# Mutating a minibinder against SMU_1141c

The target is UPF0223 protein SMU_1141c.

Target sequence: MTKNYAYPLDLSWSTEEITSVLSFLNLVEKAYENRVEAALLLKSYQNYKTIVSSKLQEKQIDRNFERVSGYSTYRAVQAAKAKEKGFISLEN

Starting binder: SDLGRPLSEENIERLIALMRKINGLPPDGASPEERAFYADKISRRFAADPEAVTALRRKLDAEAAQ

The two are predicted to dock like this:
């Protein structure tokens, strides 16, 4: 069972920006908790990167998210890139 | 007070609709089970962050009132 935890969101973001980041994090969660289509994760990541374009900010979000959830956004994206087509499923 | 008031069903539906518009998720015609995945994530995870819930609720309510 997953725990309750806070998403590493910036509350100054617009509703659309929050939604883009949240959608990406939910797909990373799905990759670890079940499985997710690689193409779907990558499309969401592209959108996410338009919001979190700084490498520093991206690493900070990845670190903070892994701290609370145990899930790595970096690892999920790399697995999706390596798969290209089909599903990925990750283990903590 | 306003702090700690949870997202309404309407707020969650609006957020899911926005997720669909921006990312195509969940897809149009998604099963109730697939939609519940996102609603569950939103309600459980945001319950741990009352400041985020309050900020998001205010944004969504303001958009609905325009």
């Amino acid at each position: 069972m997953t725990k309750n935890y806070a998403y590493p969101l910036d509350l100054s973001w617009s509703t659309e920006e929050i939604t883009s980041v949240l959608s990406f994090l939910n797909l990373v969660e799905k990759a670890y908790e079940n499985r997710v289509e690689a193409a779907l994760l990558l499309k969401s990541y592209q959108n996410y990167k338009t919001i979190v374009s700084s490498k520093l900010q991206e690493k900070q979000i990845d670190r903070n998210f892994e701290r609370v959830s145990g899930y790595s956004t970096y690892r999920a994206v790399q697995a999706a890139k390596a798969k290209e087509k089909g599903f990925i499923s990750l283990e903590n | 007070s306003d702090l700690g008031r949870p997202l309404s069903e309407e707020n969650i539906e609006r957020l899911i609709a926005l997720m669909r518009k921006i990312n195509g998720l969940p897809p149009d015609g998604a099963s109730p089970e697939e939609r519940a995945f996102y609603a569950d994530k939103i309600s459980r995870r945001f319950a741990a962050d009352p400041e985020a819930v309050t900020a998001l609720r205010r944004k969504l309510d303001a958009e609905a009132a325009q």

All structures and outcomes here are computed predictions of the binding interface, not measurements.

## L15K and R45T

Binder L15 only grazes target T19. Binder R45, in helix 2, hydrogen-bonds to target Y5 and the K3 backbone, lies against Y5 and Y7, and forms salt bridges with E29 and E33. The predicted effect of L15K with R45T is a large impairment, so the starting binder remains the parent, the design on which the next mutations are made.

No reliable pose emerges. Threonine lacks arginine's reach and charge, a plausible cause, though L15K may contribute.

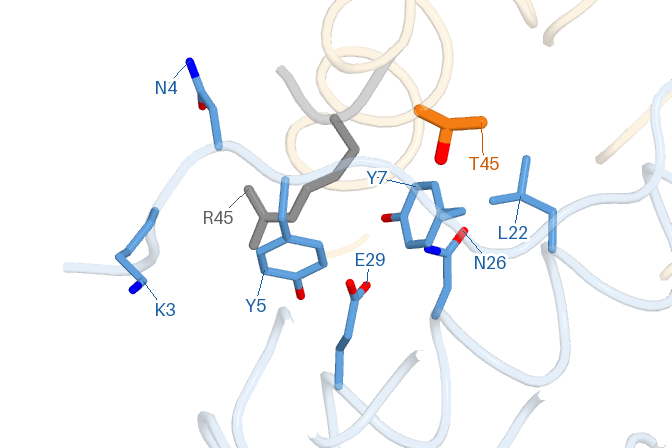
R45T overlaid on the parent's pose near target Y5, Y7 and E29, with the old side chain gray, the new one orange and target residues blue. Only one of the repeated predictions is pictured each time, with dashes for its possible hydrogen bonds; the discussion ignores those that don't recur across predictions.

## L25M and A48V

Binder L25, in a loop, rests on target L27 and L40, while binder A48 meets target Y5. Predicted affinity after L25M and A48V stands far below the parent's, and both are dropped.

The binder cannot be placed with confidence. Both mutations are nonpolar, so shape may be the trouble.

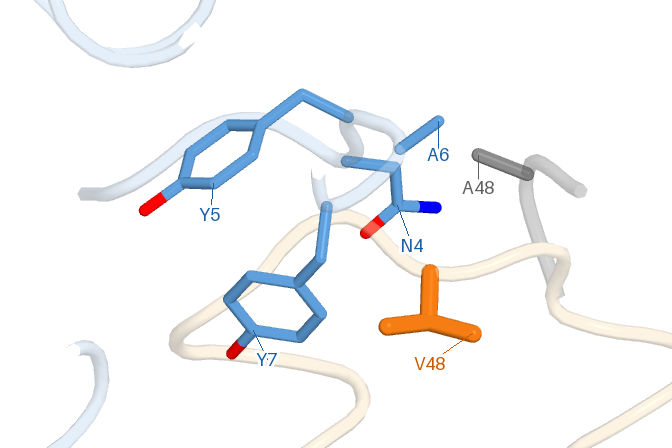
A48V overlaid on the parent's pose beside target N4, Y5, A6 and Y7.

## L25A and L56R

L25A shortens the same loop leucine, and L56R replaces a helix 3 leucine that touches target I18. For binding, the pair is predicted to be strongly detrimental, and the parent stays.

The pose is uncertain. Lost loop packing or a charge against nonpolar target I18 could each be responsible.

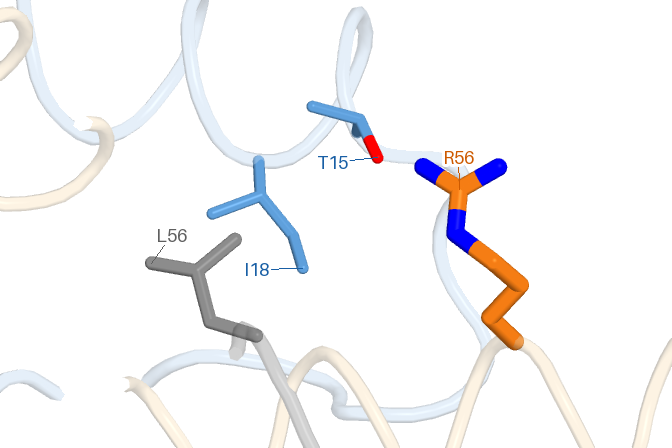
L56R overlaid on the parent's pose near target T15 and I18.

## I22R and V53R

Binder I22, in helix 1, touches target E16 and T19, whereas binder V53 has no lasting contact. Applied to the parent, I22R with V53R is roughly binding-neutral in the prediction and is not kept.

The pose shifts. R22 forms a salt bridge with target E16 and lies along T19, S20 and S23, while R53 finds no steady partner. Losses elsewhere, including binder L25 against target L40, may offset the new charge pair.

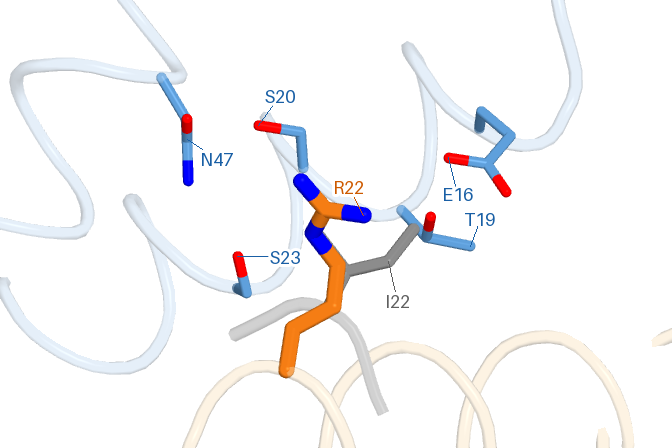
I22R near target E16, T19, S20 and S23, with the parent overlaid on the new pose.

## L18I

Binder L18, in helix 1, sits against target T15 and T19. For L18I, the model expects binding to rise sharply, and this design becomes the parent.

I18 touches only target T19, but binder M19, I22 and N23 gain contacts with target L22, N47 and L40, respectively. Binder L25 loosens from target L40, and binder K41 loses its salt bridge to target E29. Branching nearer the backbone may seat helix 1 better in this particular sequence.

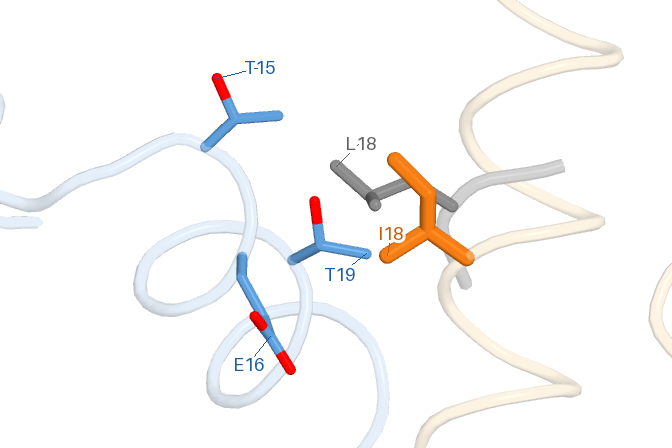
L18I beside target T15, E16 and T19.

## N23W and R45M

Binder N23 hydrogen-bonds to target S23 and touches L40 and S44, while binder R45 links the target's Y5 loop with E29 and E33. N23W with R45M amounts to a severe predicted impairment, and neither is kept.

W23 makes no stable contact. M45 touches target Y7 and L22 without arginine's polar bonds. Binder R44 picks up the target's K3 backbone and E33, apparently too little to make up for the losses.

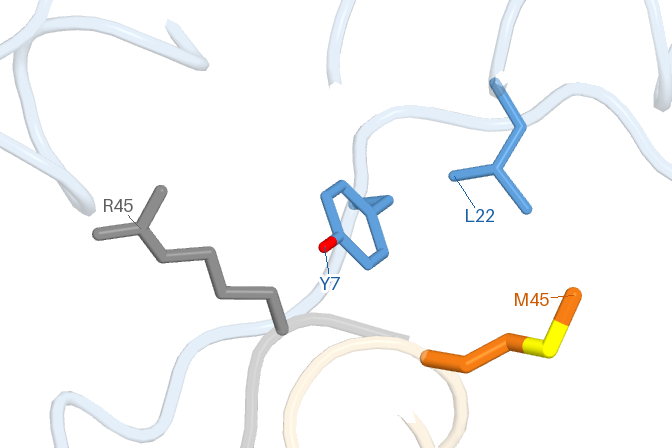
R45M near target Y7 and L22, with the parent overlaid on the new pose.

## I22W and K41Q

Binder I22 now lies among target E16, T19, S20 and N47. Binder K41 touches target E29 and pairs with the charge of E33. Computed affinity after I22W and K41Q falls far below that of the parent, which stays.

W22 reaches target I51 but leaves T19, and Q41 holds target E33 by a hydrogen bond. Either the ring's bulk or the missing positive charge could explain the decline.

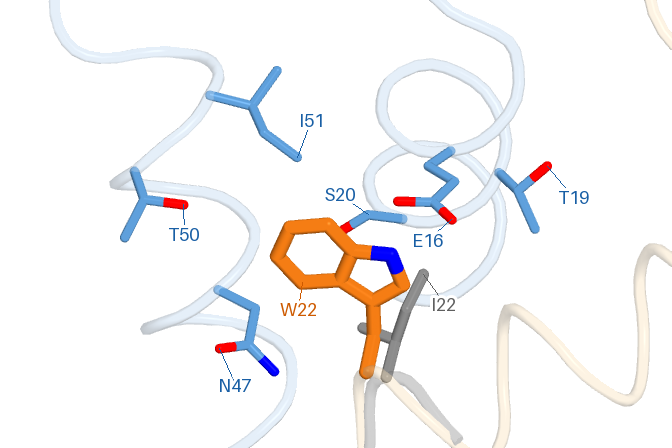
I22W among target E16, T19, S20, N47 and I51.

## F37H and A52Y

Binder F37, in helix 2, covers target N26 and K30, and binder A52, in helix 3, meets target L11. F37H with A52Y is modelled as highly detrimental to binding and is discarded.

There is no dependable pose to inspect. Histidine offers less nonpolar surface and tyrosine needs much more room than alanine, but their effects cannot be separated.

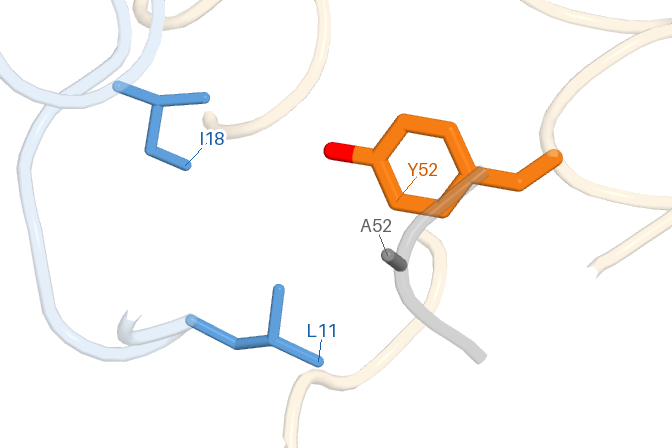
A52Y overlaid on the parent's pose near target L11 and I18.

## A52Q

This design changes only the alanine beside target L11. Applied to the parent, A52Q strongly disfavors predicted binding, so the parent is unchanged.

The new contacts are uncertain. This parent seems to accommodate the longer, polar side chain poorly.

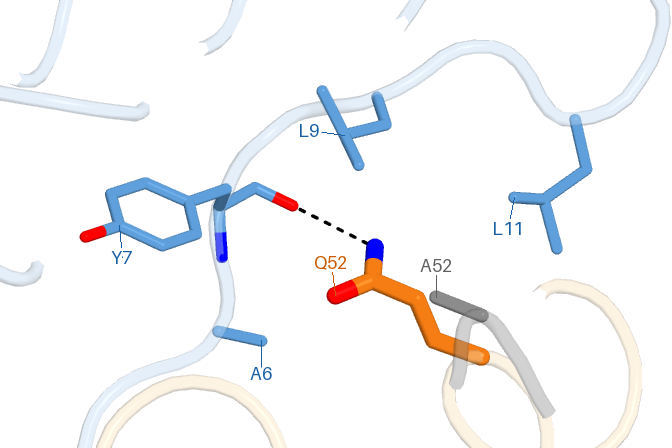
A52Q near target A6, Y7, L9 and L11.

## F46D

Binder F46, in helix 2, nestles against target L9 and L22. For F46D, the model expects binding to fall steeply, and phenylalanine stays.

No convincing complex results. Aspartate probably removes hydrophobic packing while placing a charge where leucines cannot compensate for its lost water.

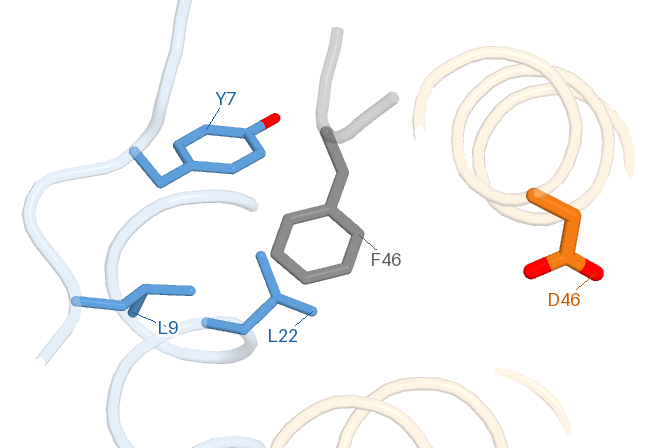
F46D overlaid on the parent's pose beside target Y7, L9 and L22.

## I22R

Here I22R comes alone, replacing the isoleucine that contacts target E16, T19, S20 and N47. The prediction is a probable wash, and the parent stays.

R22 hydrogen-bonds to target S20 and retains the backbone hydrogen bond to N47, with no salt bridge to E16 this time. A polar contact seems to trade evenly for packing.

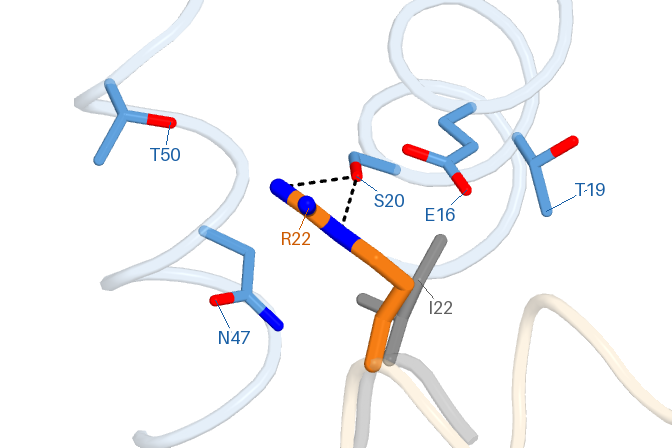
I22R near target E16, T19, S20 and N47.

## A48L and K59N

Binder A48 abuts target N4 and Y5. Binder K59, in helix 3, hydrogen-bonds to the target's W13 backbone and lies across I18. Expected affinity after A48L and K59N stands far below the parent's, and both are dropped.

The binder's placement is unresolved. Leucine may crowd the target loop, and asparagine may be too short to replace lysine.

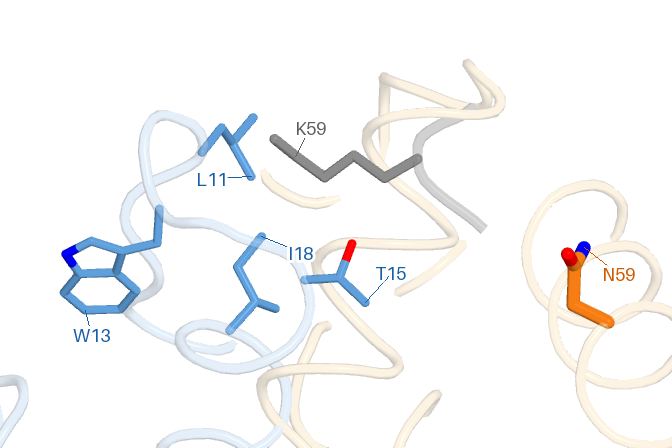
K59N overlaid on the parent's pose near target L11, W13 and I18.

## M19K and A48M

Binder M19 spans target T19, L22 and S23, while binder A48 sits by target N4 and Y5. For predicted binding, M19K with A48M is very detrimental, and the parent stays.

With no trustworthy pose, the suspects are a charge near target L22 and extra bulk against the target loop.

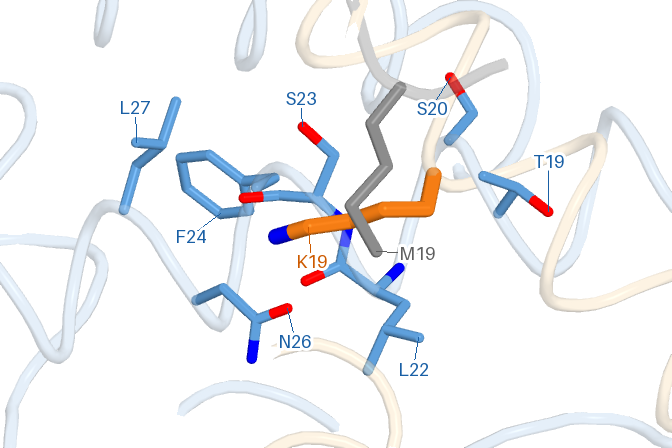
M19K overlaid on the parent's pose near target T19, L22 and S23.

## L25M

In this parent, binder L25 only brushes target L40. Applied alone, L25M heavily disfavors modelled binding and is not kept.

M25 makes the same glancing contact, but binder L15 and I22 leave target T19, and binder N23 loses its hydrogen bond to target S23. The loop residue may matter by positioning helix 1.

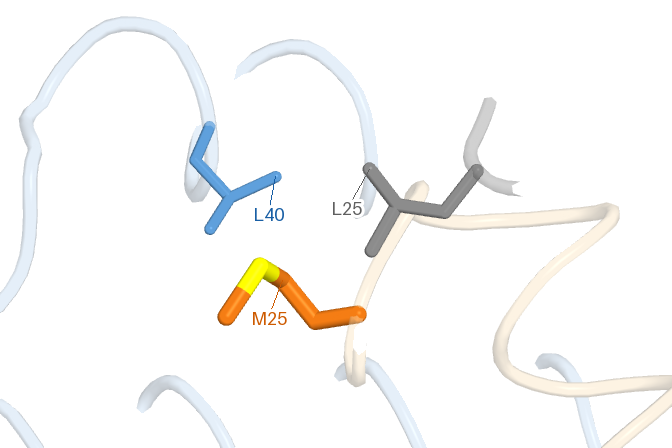
L25M beside target L40, with the parent overlaid on the new pose.

## F37E and R45K

Binder F37 leans on target N26 and K30, and binder R45 bonds to target K3, Y5, E29 and E33. For F37E with R45K, the model expects binding to drop greatly, so neither carries forward.

The pose is again in doubt. Lysine keeps the charge but lacks arginine's flat, hydrogen-bonding guanidinium group, while glutamate replaces a ring with a negative charge near the target's own glutamates. Either could hurt.

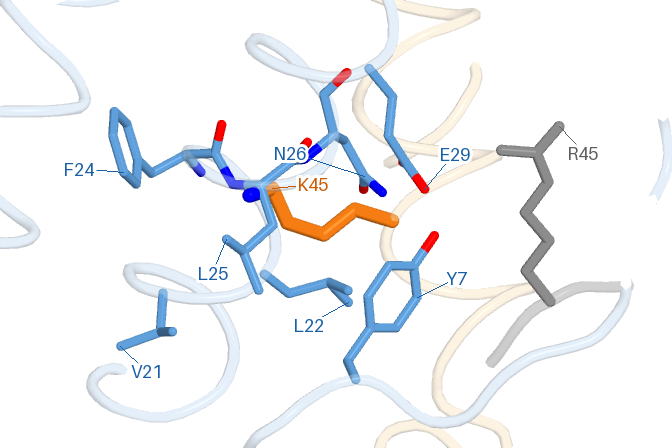
R45K overlaid on the parent's pose near target Y7, L22, N26 and E29.

## I22Q and Y38F

Binder I22 faces target E16, T19, S20 and N47, and binder Y38, in helix 2, touches target N26. I22Q with Y38F is a predicted improvement, and this design becomes the parent.

Q22 hydrogen-bonds to the backbone of target E16 and S20 and to the S20 side chain, while retaining contact with T19 and N47. F38, lacking the hydroxyl, meets target N26, L27 and K30, and binder I42 gains target L22. Added hydrogen bonds and broader ring packing may both help.

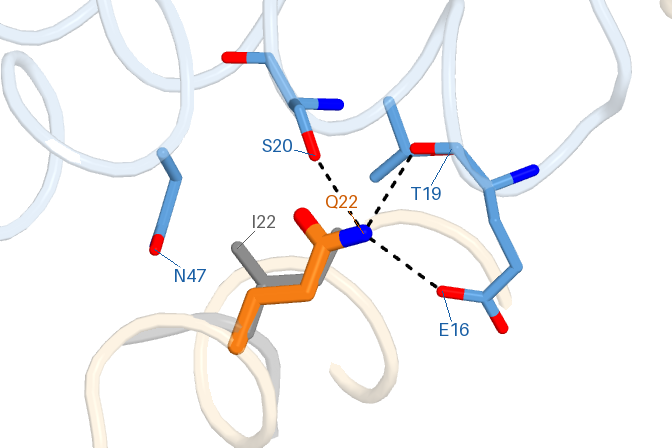
I22Q among target E16, T19, S20 and N47.

## I18R and N23T

Binder I18 touches target T19. Binder N23 hydrogen-bonds to target S23 and N47 and rests against L40 and S44. Predicted affinity after I18R and N23T is far below that of the parent, which stays.

R18 contacts target T15 and T19, while T23 touches only target L27. Binder Q22 also loses its bonds to the target backbone. Disruption of this polar network is a likely cause, though either mutation could drive it.

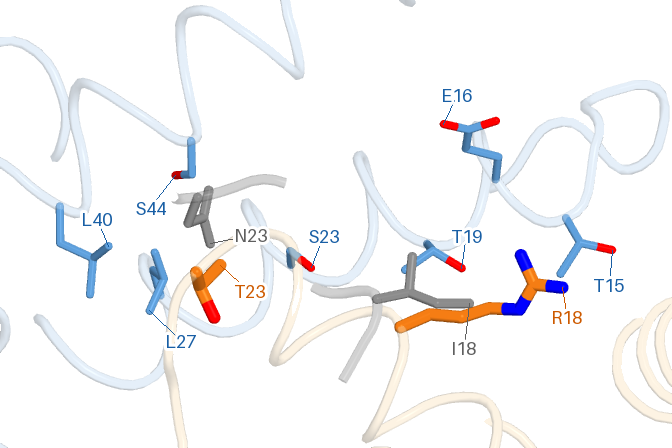
N23T and I18R with target T15, T19, S23, L27, L40 and S44.

## I18L and A52Q

Binder I18 sits on target T19, and binder A52 on target L11. For binding, I18L with A52Q is predicted to be beneficial, and both enter the parent.

L18 skims target T15 and T19. Q52 hydrogen-bonds to the target's Y7 backbone and fits against L9 and L11, a plausible source of the gain. Yet A52Q alone fares badly in an earlier parent, and isoleucine beats leucine in the starting binder. The value of each apparently depends on the surrounding sequence, in a way the contacts do not explain.

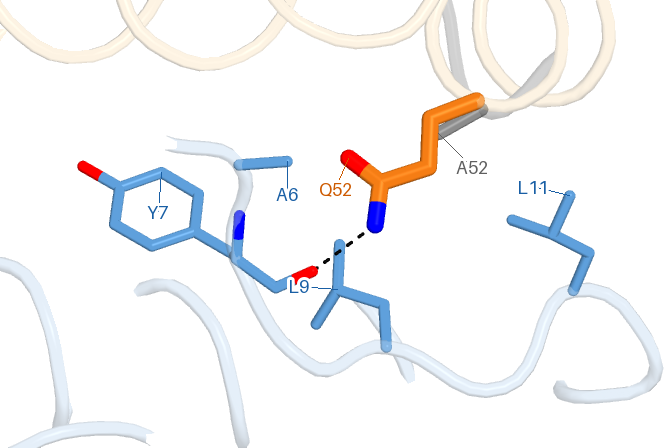
A52Q beside target A6, Y7, L9 and L11.

## L18I and M19S

Binder L18 lightly contacts target T15 and T19, while binder M19 covers target T19, L22 and S23. Applied to the parent, L18I with M19S is about neutral for computed binding and is not adopted.

I18 settles against target T19, and S19 exchanges methionine's packing for a hydrogen bond to target S23. Binder F38 gains target L22 but leaves L27 and K30. These gains and losses may cancel.

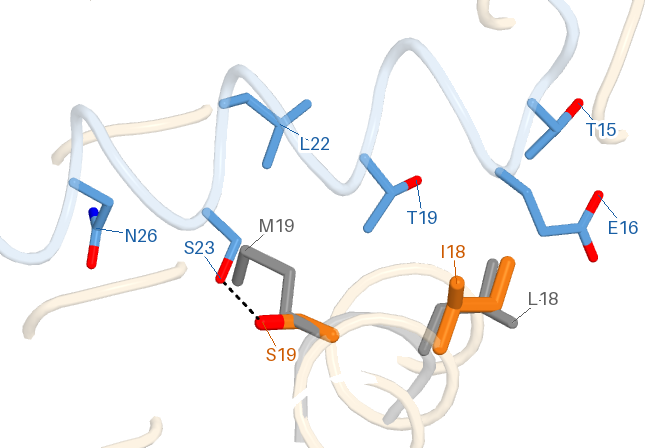
M19S and L18I near target T15, T19, L22 and S23.

## What the target asks of a binder

The best design carries I22Q, Y38F and A52Q, with position 18 back at leucine. Its predicted binding is far better than the starting binder's, and its interface is modelled with confidence.

Final binder: SDLGRPLSEENIERLIALMRKQNGLPPDGASPEERAFFADKISRRFAADPEQVTALRRKLDAEAAQ

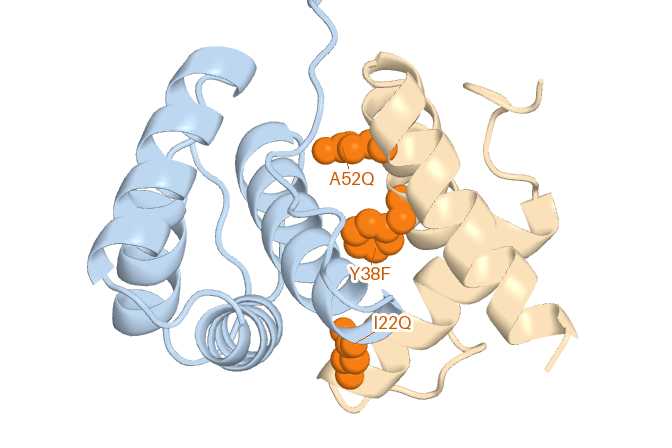
The final complex, with the target pale blue, the binder pale orange and side chains that differ from the start as orange spheres.

In binder helix 1, the predictions favor hydrogen-bonding residues, Q22 and N23, facing target E16, S20 and S23. Position 22 also tolerates arginine. Position 19 suits methionine, or serine alongside I18, and the choice of leucine or isoleucine at 18 depends on context. The following loop favors L25, where even methionine is costly.

In helix 2, they favor phenylalanines at 37 and 38 against the target helix around K30, and F46 against target Y7, L9 and L22. Positive K41 and R45 complement target E33 and E29, with arginine also bonding to the target's Y5 loop, where the small binder A48 sits.

In helix 3, they favor nonpolar L56 against target I18 and long polar side chains that reach the target backbone: K59 and, in the final sequence context, Q52. Binder E63 bonds to target T15, but no design tests it.

The clearest things to avoid are aspartate at binder position 46 and methionine at 25. The predictions also disfavor designs that replace N23, F37, K41, R45 or K59, enlarge A48, or put a charge at 15, 18, 19 or 56, although that evidence comes from paired mutations and cannot fix the blame on one residue.